Reading a nanobody interface, mutation by mutation

Our starting design is a 121-residue nanobody modelled against a zinc finger CHC2-type domain-containing protein from Prevotella sp. HMSC073D09, possibly just one domain of it. Every structure and binding effect here is computed; none is measured.

Target sequence: MTLDEIKAISIKDYLGSMSIYPIKNYGYYGMYKSPFRNEHTPSFKVDYNQNLWYDFALDEGGSLIDLVMKLHRDIQ

Starting nanobody: QVQLQESGGGLEQPGGSLRLSCATSGVTVDDMDNGWYRQAPGKQRELVATFLTDGTTGYADFVEGRFTISRDNAKNTVYLQMNGLRPEDTAVYYCHAVRLINRDGPGAQYWGQGTQVTVSS

Co-folded model of the target and the binder:
């Protein structure tokens, strides 16, 4: 699987495969509770058109690859 | 060049109010997701409020309805109205803007230099 093929995997679908869904959907983006922390107010934006995420509480964002790497780093 | 400049900080009494301003140049604020953050001495920087491009707002739990974020597109300025101030609100407040684009693209996020808010007893 090439890097380009990995970048094309939808963040929404990836999160959905883990039963992680947006708290509120605004059409082209959704707001989620962060997959990195417990929080009551969703601060994790996924832009479906750009296939990018941004966690406002951590002031950090990226691609699907960055999301997967951060989730696996936190398990270690 | 994108520049964010905070103003409106100062010394206030508990229960008092301040309005912070973030004057923005080099980009239109309605193209950005905007936020206010704060950092108290010896503590990590923390999110206070967000104002997304479509007008959706969010607030940290500790705000407890006391602060209001707003945007004036004509003045290219984002505000934080702070009411019911408490000593624990003492911090440097930073405005922040991000345009969520491909990470390989030009400048993804911007920070102001900060404005001091001090709430004394």

Numbering is sequential along each chain, not by an antibody scheme. The binder surrounds the target's loop residue Phe56 with Asp33 from CDR1, Tyr37 and Leu47 from the framework, Thr50 and Leu52 from CDR2, and Val98 from CDR3. CDR2 also meets the target's Tyr26, Tyr28 and Tyr29, while CDR3 covers the target's strand residue Tyr54. Salt bridges join binder Asp33 to target Lys45, and binder Arg45 to target Asp59. The starting design is our first running best.

Candidate 1. Is L52A/L100I predicted to bind more weakly than the running best, or more strongly? Result: far more weakly, the prediction says. Binder Leu52 in CDR2 packs against target Tyr29 and Phe56, while Leu100 in CDR3 rests on target Lys45 and Tyr54. Alanine removes bulk and isoleucine moves the branch nearer the backbone. Either could spoil the fit, but no reliable pose emerges to show which.

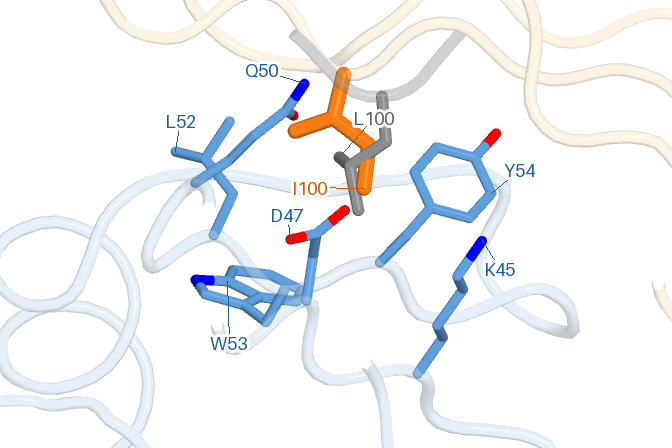
L100I near target Lys45, Gln50 and Tyr54, with the old side chain gray, the new one orange and target residues blue. These views use one predicted model apiece and draw its polar contacts as dashes; only those that persist from model to model count as bonds in the text.

Candidate 2. Does L52F/Y59N, both in CDR2, strengthen the binder's modelled hold? Result: no, predicted binding weakens. Phenylalanine puts a larger, rigid ring where leucine meets target Tyr29 and Phe56, and asparagine replaces a tyrosine that only grazes target Thr41. The variant's placement is uncertain, so we cannot assign blame.

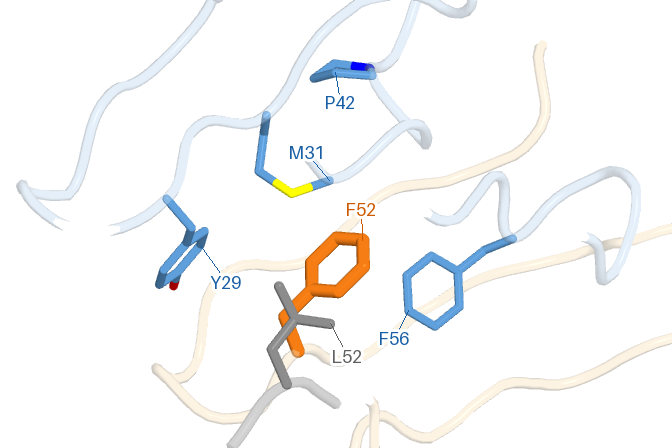
L52F beside target Tyr29, Met31 and Phe56.

Candidate 3. Suppose we could order I101Q/P106G, both in CDR3: is its expected binding better or worse? Result: better, as modelled, and this becomes the running best. Glutamine brushes target Gln50 and Leu52 just as isoleucine does. Glycine comes faintly against target Gly61 and Gly62, where proline has no lasting contact. Such light touches hardly explain the gain; a freer loop or a less greasy exposed surface might contribute.

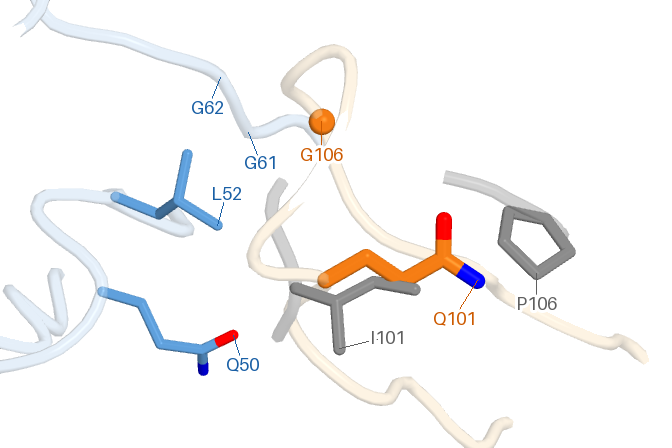
I101Q/P106G near target Gln50, Leu52, Gly61 and Gly62, with the old binder laid onto the new pose.

Candidate 4. Would L52F/V98L come out weaker or stronger in the model? Result: much weaker, by prediction. Both mutations enlarge hydrophobic side chains: binder Leu52 against target Tyr29 and Phe56, and Val98 in CDR3 against target Tyr54. Crowding is plausible, but without a trustworthy pose it remains a guess.

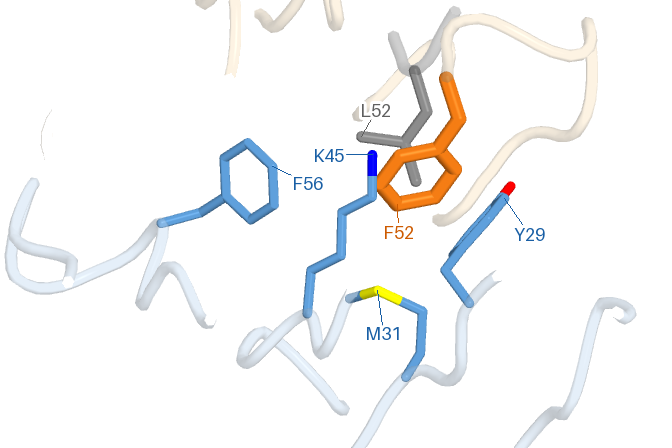
L52F among target Tyr29, Met31, Lys45 and Phe56.

Candidate 5. Does T56V in CDR2 tighten the predicted hold? Result: yes, modelled binding strengthens, and we carry it forward. Swapping threonine's hydroxyl for a methyl gives up a hydrogen bond to target Tyr29 but keeps the packing on target Tyr26. Elsewhere, binder Gly105 gains a backbone-to-backbone hydrogen bond with target Gly62. We can infer that a nonpolar neighbour suits the Tyr26 ring and that the lost bond is dispensable.

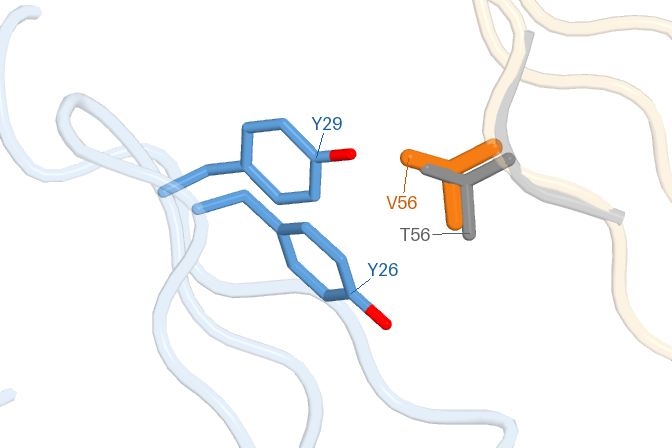
T56V beside target Tyr26 and Tyr29.

Candidate 6. If we order V98L alone, is the forecast better or worse? Result: neither; it is about the same, so valine stays. The longer leucine reaches target Phe56 as well as Tyr54, but binder His96 loses its hydrogen bond to Tyr54, and the Gly105 bond goes too. Gains and losses may cancel. This also casts suspicion on L52F, or the pairing, in candidate 4.

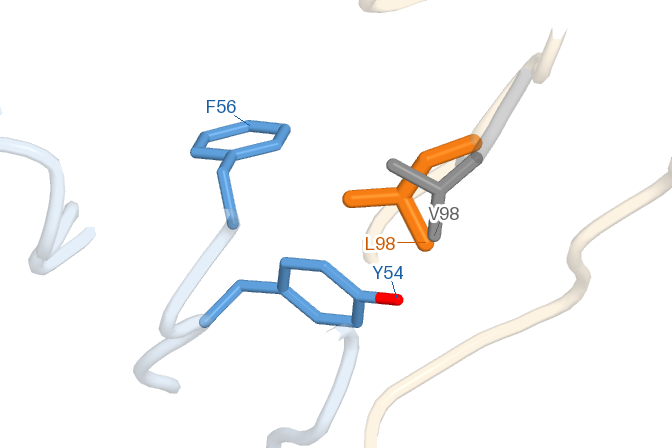
V98L beside target Tyr54 and Phe56.

Candidate 7. Is D54N in CDR2 expected to bind more weakly or more strongly? Result: more weakly, by prediction. Asparagine packs on and hydrogen-bonds to target Tyr29, as aspartate does. Binder Leu52 gains contact with target Met31, and the Gly105 bond disappears. These contacts offer no clear cause, although a charged carboxylate may accept tyrosine's hydrogen bond more strongly than a neutral amide.

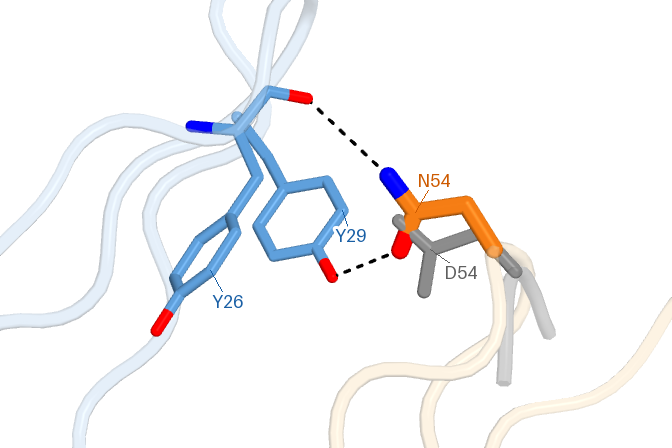
D54N near target Tyr26 and Tyr29.

Candidate 8. Does L100A/G106A in CDR3 firm up the modelled grip? Result: no, the computed grip loosens. Binder Leu100 packs on target Leu52 and Tyr54, with its backbone hydrogen-bonded to target Gln50. Alanine keeps none of this and merely skims target Tyr28, Lys45 and Asp47. Binder position 106 keeps its faint contacts, so losing leucine is the likelier cause, though it is not tested alone.

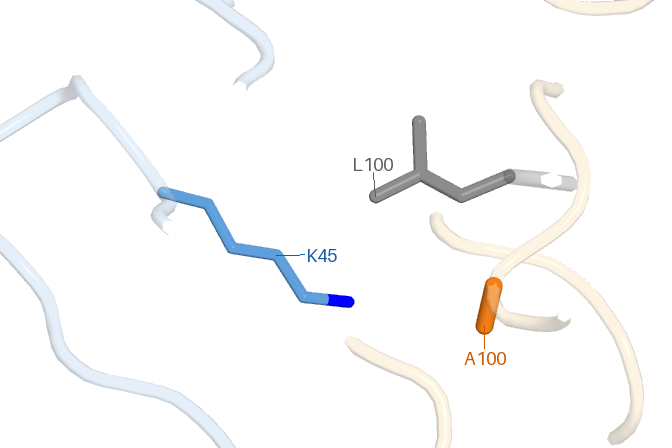
L100A near target Lys45, with the old binder laid onto the new pose.

Candidate 9. If we order G106T/Q109V, again in CDR3, is the predicted binding better or worse? Result: neither, as modelled, and we keep the running best. Threonine makes no lasting contact, and valine cannot supply glutamine's hydrogen bond to target Tyr54. Binder His96 picks up a hydrogen bond to target Asp59, which may compensate.

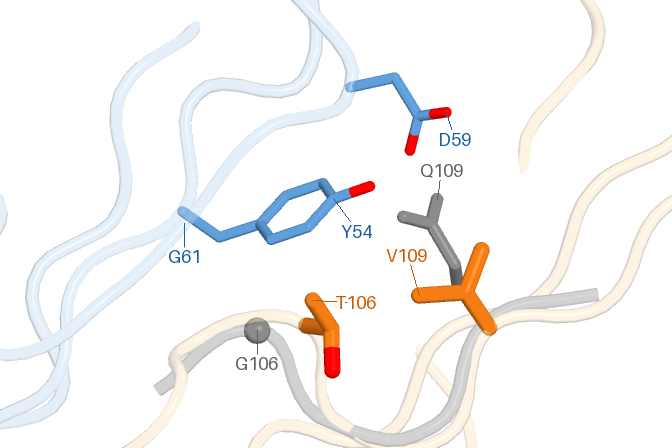
G106T/Q109V near target Tyr54, Asp59 and Gly61.

Candidate 10. Would H96V, at the base of CDR3, be predicted weaker or stronger? Result: weaker, most likely. Histidine both packs on target Tyr54 and hydrogen-bonds to it; the short, nonpolar valine does neither. The backbone bonds from binder Leu100 and Gly105 also vanish. New contacts, binder Asp61 with target His40 and binder Arg103 with target Asp66, apparently cannot replace a polar ring that helps seat the loop.

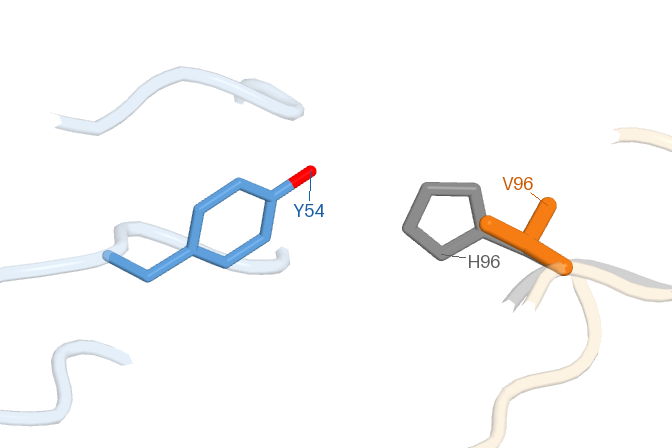
H96V beside target Tyr54.

Candidate 11. Does L52E/L100P strengthen the computed hold? Result: no, predicted binding falls steeply. Glutamate brings a charge to CDR2's contact with target Tyr29 and Phe56. Proline constrains the CDR3 backbone where it bonds to target Gln50, and removes leucine's reach toward target Leu52 and Tyr54. Either could be disruptive, but the model finds no dependable pose.

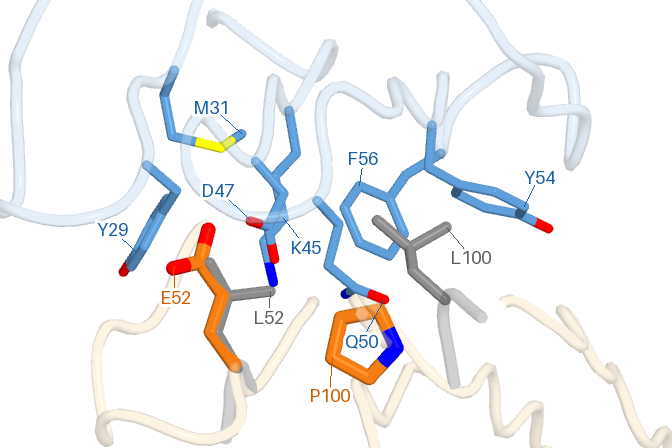
L52E/L100P laid onto the earlier design's pose, near target Tyr29, Gln50, Tyr54 and Phe56.

Candidate 12. Were we to order L52H/G105L, would it be expected to bind better or worse? Result: about the same in the model, so neither mutation is kept. Histidine leaves target Tyr29 but retains Phe56, adds Met31, and both packs on and hydrogen-bonds to Lys45. Leucine in CDR3 loses glycine's bond to target Gly62. Binder position 52 can evidently accommodate a ring, perhaps helped by a polar partner, though the two effects may offset each other.

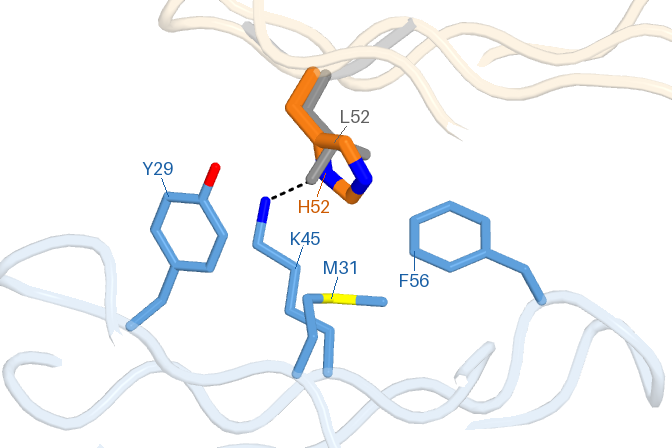
L52H among target Tyr29, Met31, Lys45 and Phe56.

Candidate 13. Is Q101S in CDR3 predicted to bind more weakly or more strongly? Result: probably neither, and glutamine remains. Both side chains only brush target Gln50 and Leu52, so shortening this polar residue seems to give up little.

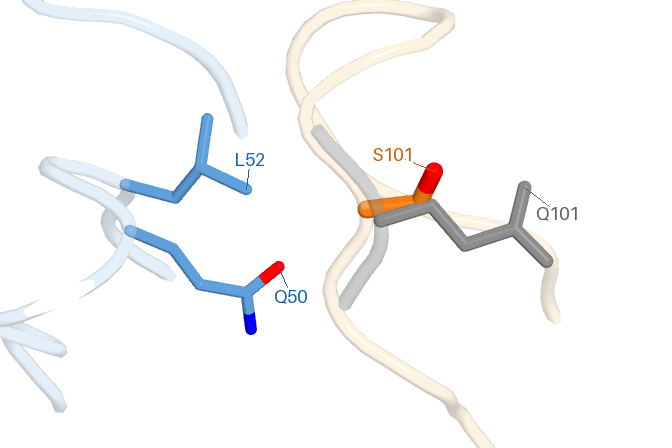
Q101S near target Gln50 and Leu52.

Candidate 14. Does N102V/G107V in CDR3 improve the modelled hold? Result: yes, predicted binding strengthens, and this is the new running best. Asparagine only grazes target Gln50 and Leu52; Val102 packs on both and hydrogen-bonds to Gln50 through its backbone. Val107 lies on target Tyr54 and Gly61, where glycine has no stable contact. Binder Gln101 now bonds to Gln50 and Gln109 packs on Tyr54, while the Leu100 and Gly105 backbone bonds are lost. Broader nonpolar coverage probably helps, but the valines share the credit.

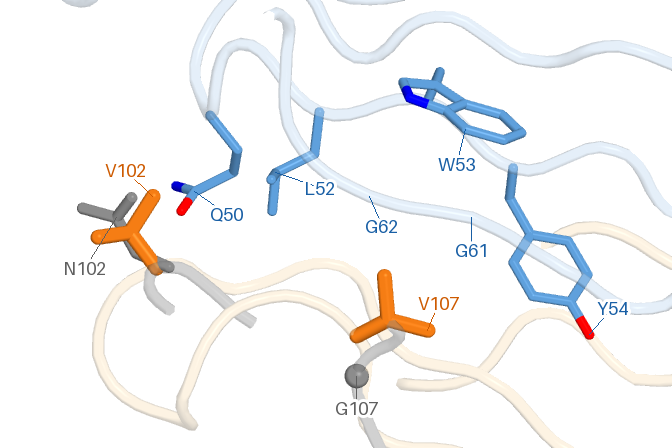
N102V/G107V beside target Gln50, Leu52, Tyr54 and Gly61.

Candidate 15. Is D31E/Q101S a better or worse prospect to order? Result: neither; expected binding is about unchanged, and we pass it over. Binder position 31 in CDR1 stays off the target with either acid. Serine gives up Gln101's new hydrogen bond to target Gln50, which suggests that bond is worth little.

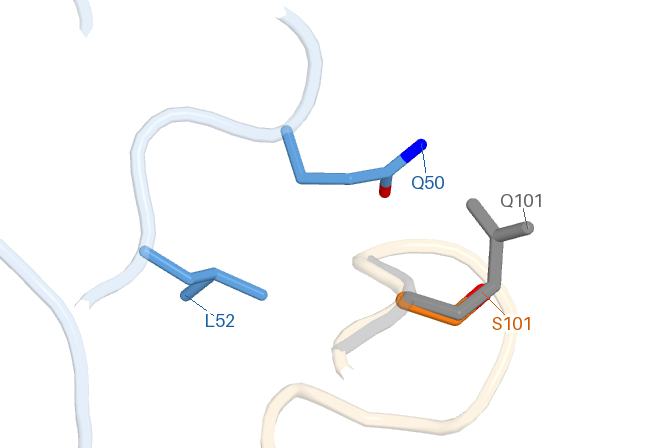
Q101S beside target Gln50 and Leu52.

Candidate 16. Would the computed binding of D54N/V98L be weaker or stronger? Result: weaker, most likely. Asparagine preserves the contacts with target Tyr29, and leucine those with target Tyr54 and Phe56. Binder Asp33 even adds packing on target Lys45, and binder Leu52 on Met31. The contacts do not explain the decline, but the earlier single mutations point toward D54N.

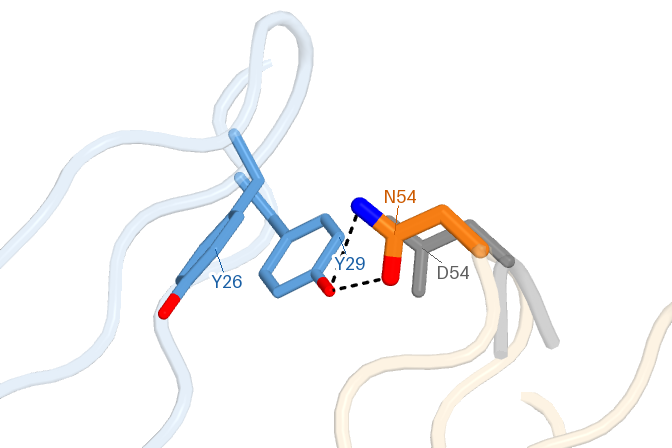
D54N beside target Tyr26 and Tyr29.

Candidate 17. Does D54P/G106L strengthen the modelled grip? Result: no, it is predicted to weaken sharply. Proline cannot reproduce aspartate's hydrogen bond to target Tyr29 and may distort CDR2. Leucine adds bulk in CDR3, where glycine just touches target Leu52. With no convincing pose, we cannot separate them.

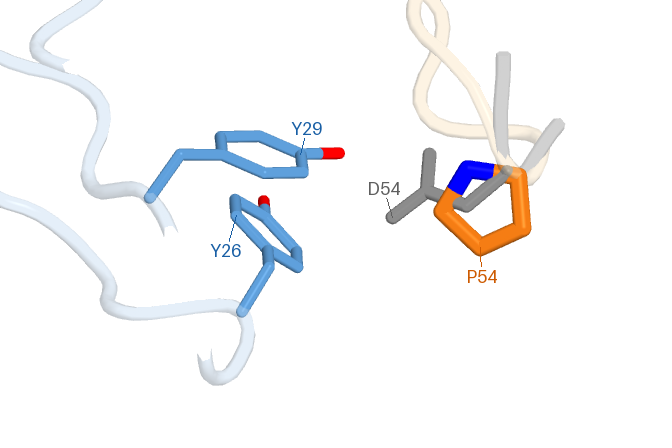
D54P near target Tyr26 and Tyr29.

Candidate 18. Suppose we order L52F/G58S, both in CDR2: better or worse? Result: worse; computed binding drops. Phenylalanine keeps target Tyr29 and Phe56 and adds Met31 and Lys45, while serine lightly meets target Thr41. However, binder Leu47 loses its packing on target Ala57, and binder Thr53 its hydrogen bond to target Tyr28. The larger ring may displace its neighbours, although serine could contribute.

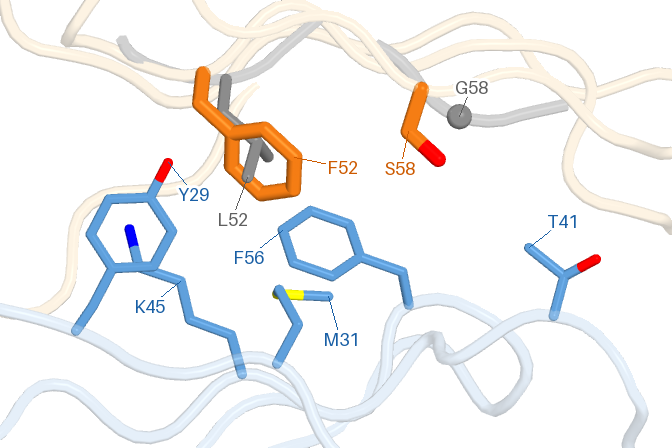
L52F/G58S among target Tyr29, Met31, Thr41, Lys45 and Phe56.

The overall best is candidate 14, carrying T56V/I101Q/N102V/P106G/G107V. It is predicted to bind far better than the starting design, with a confidently modelled interface.

Final nanobody: QVQLQESGGGLEQPGGSLRLSCATSGVTVDDMDNGWYRQAPGKQRELVATFLTDGVTGYADFVEGRFTISRDNAKNTVYLQMNGLRPEDTAVYYCHAVRLQVRDGGVAQYWGQGTQVTVSS

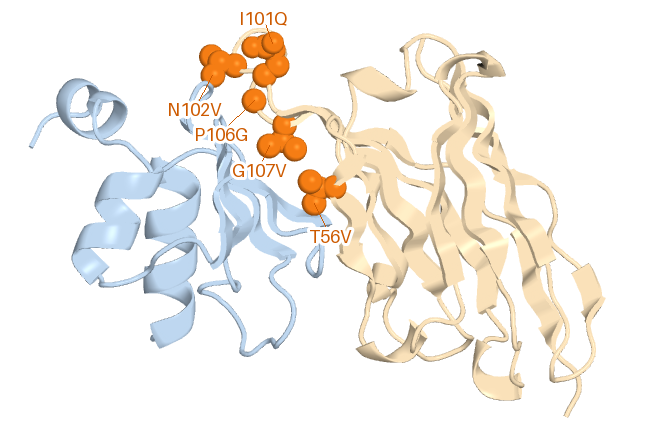
The final complex, with the target pale blue, the binder pale orange and side chains that differ from the start as orange spheres.

So what does this target want? The predictions favor a snug, largely nonpolar surround for its Phe56, including binder Tyr37, Leu47, Thr50, Leu52 and Val98. The salt bridges from binder Asp33 and Arg45 persist in the best design, though neither is tested by mutation. In CDR2, the predictions favor aspartate at 54 for target Tyr29 and valine at 56 for target Tyr26. In CDR3, they favor histidine's polar ring at 96 against target Tyr54, leucine at 100, and the paired valines at 102 and 107 covering the target's Gln50, Leu52, Tyr54 and Gly61. Binder positions 31, 101 and 109 look more forgiving.

The predictions disfavor asparagine at binder position 54 and valine at 96. They also caution against alanine, glutamate or phenylalanine at 52, proline at 54, and alanine, isoleucine or proline at 100, although each of these appears only alongside another mutation.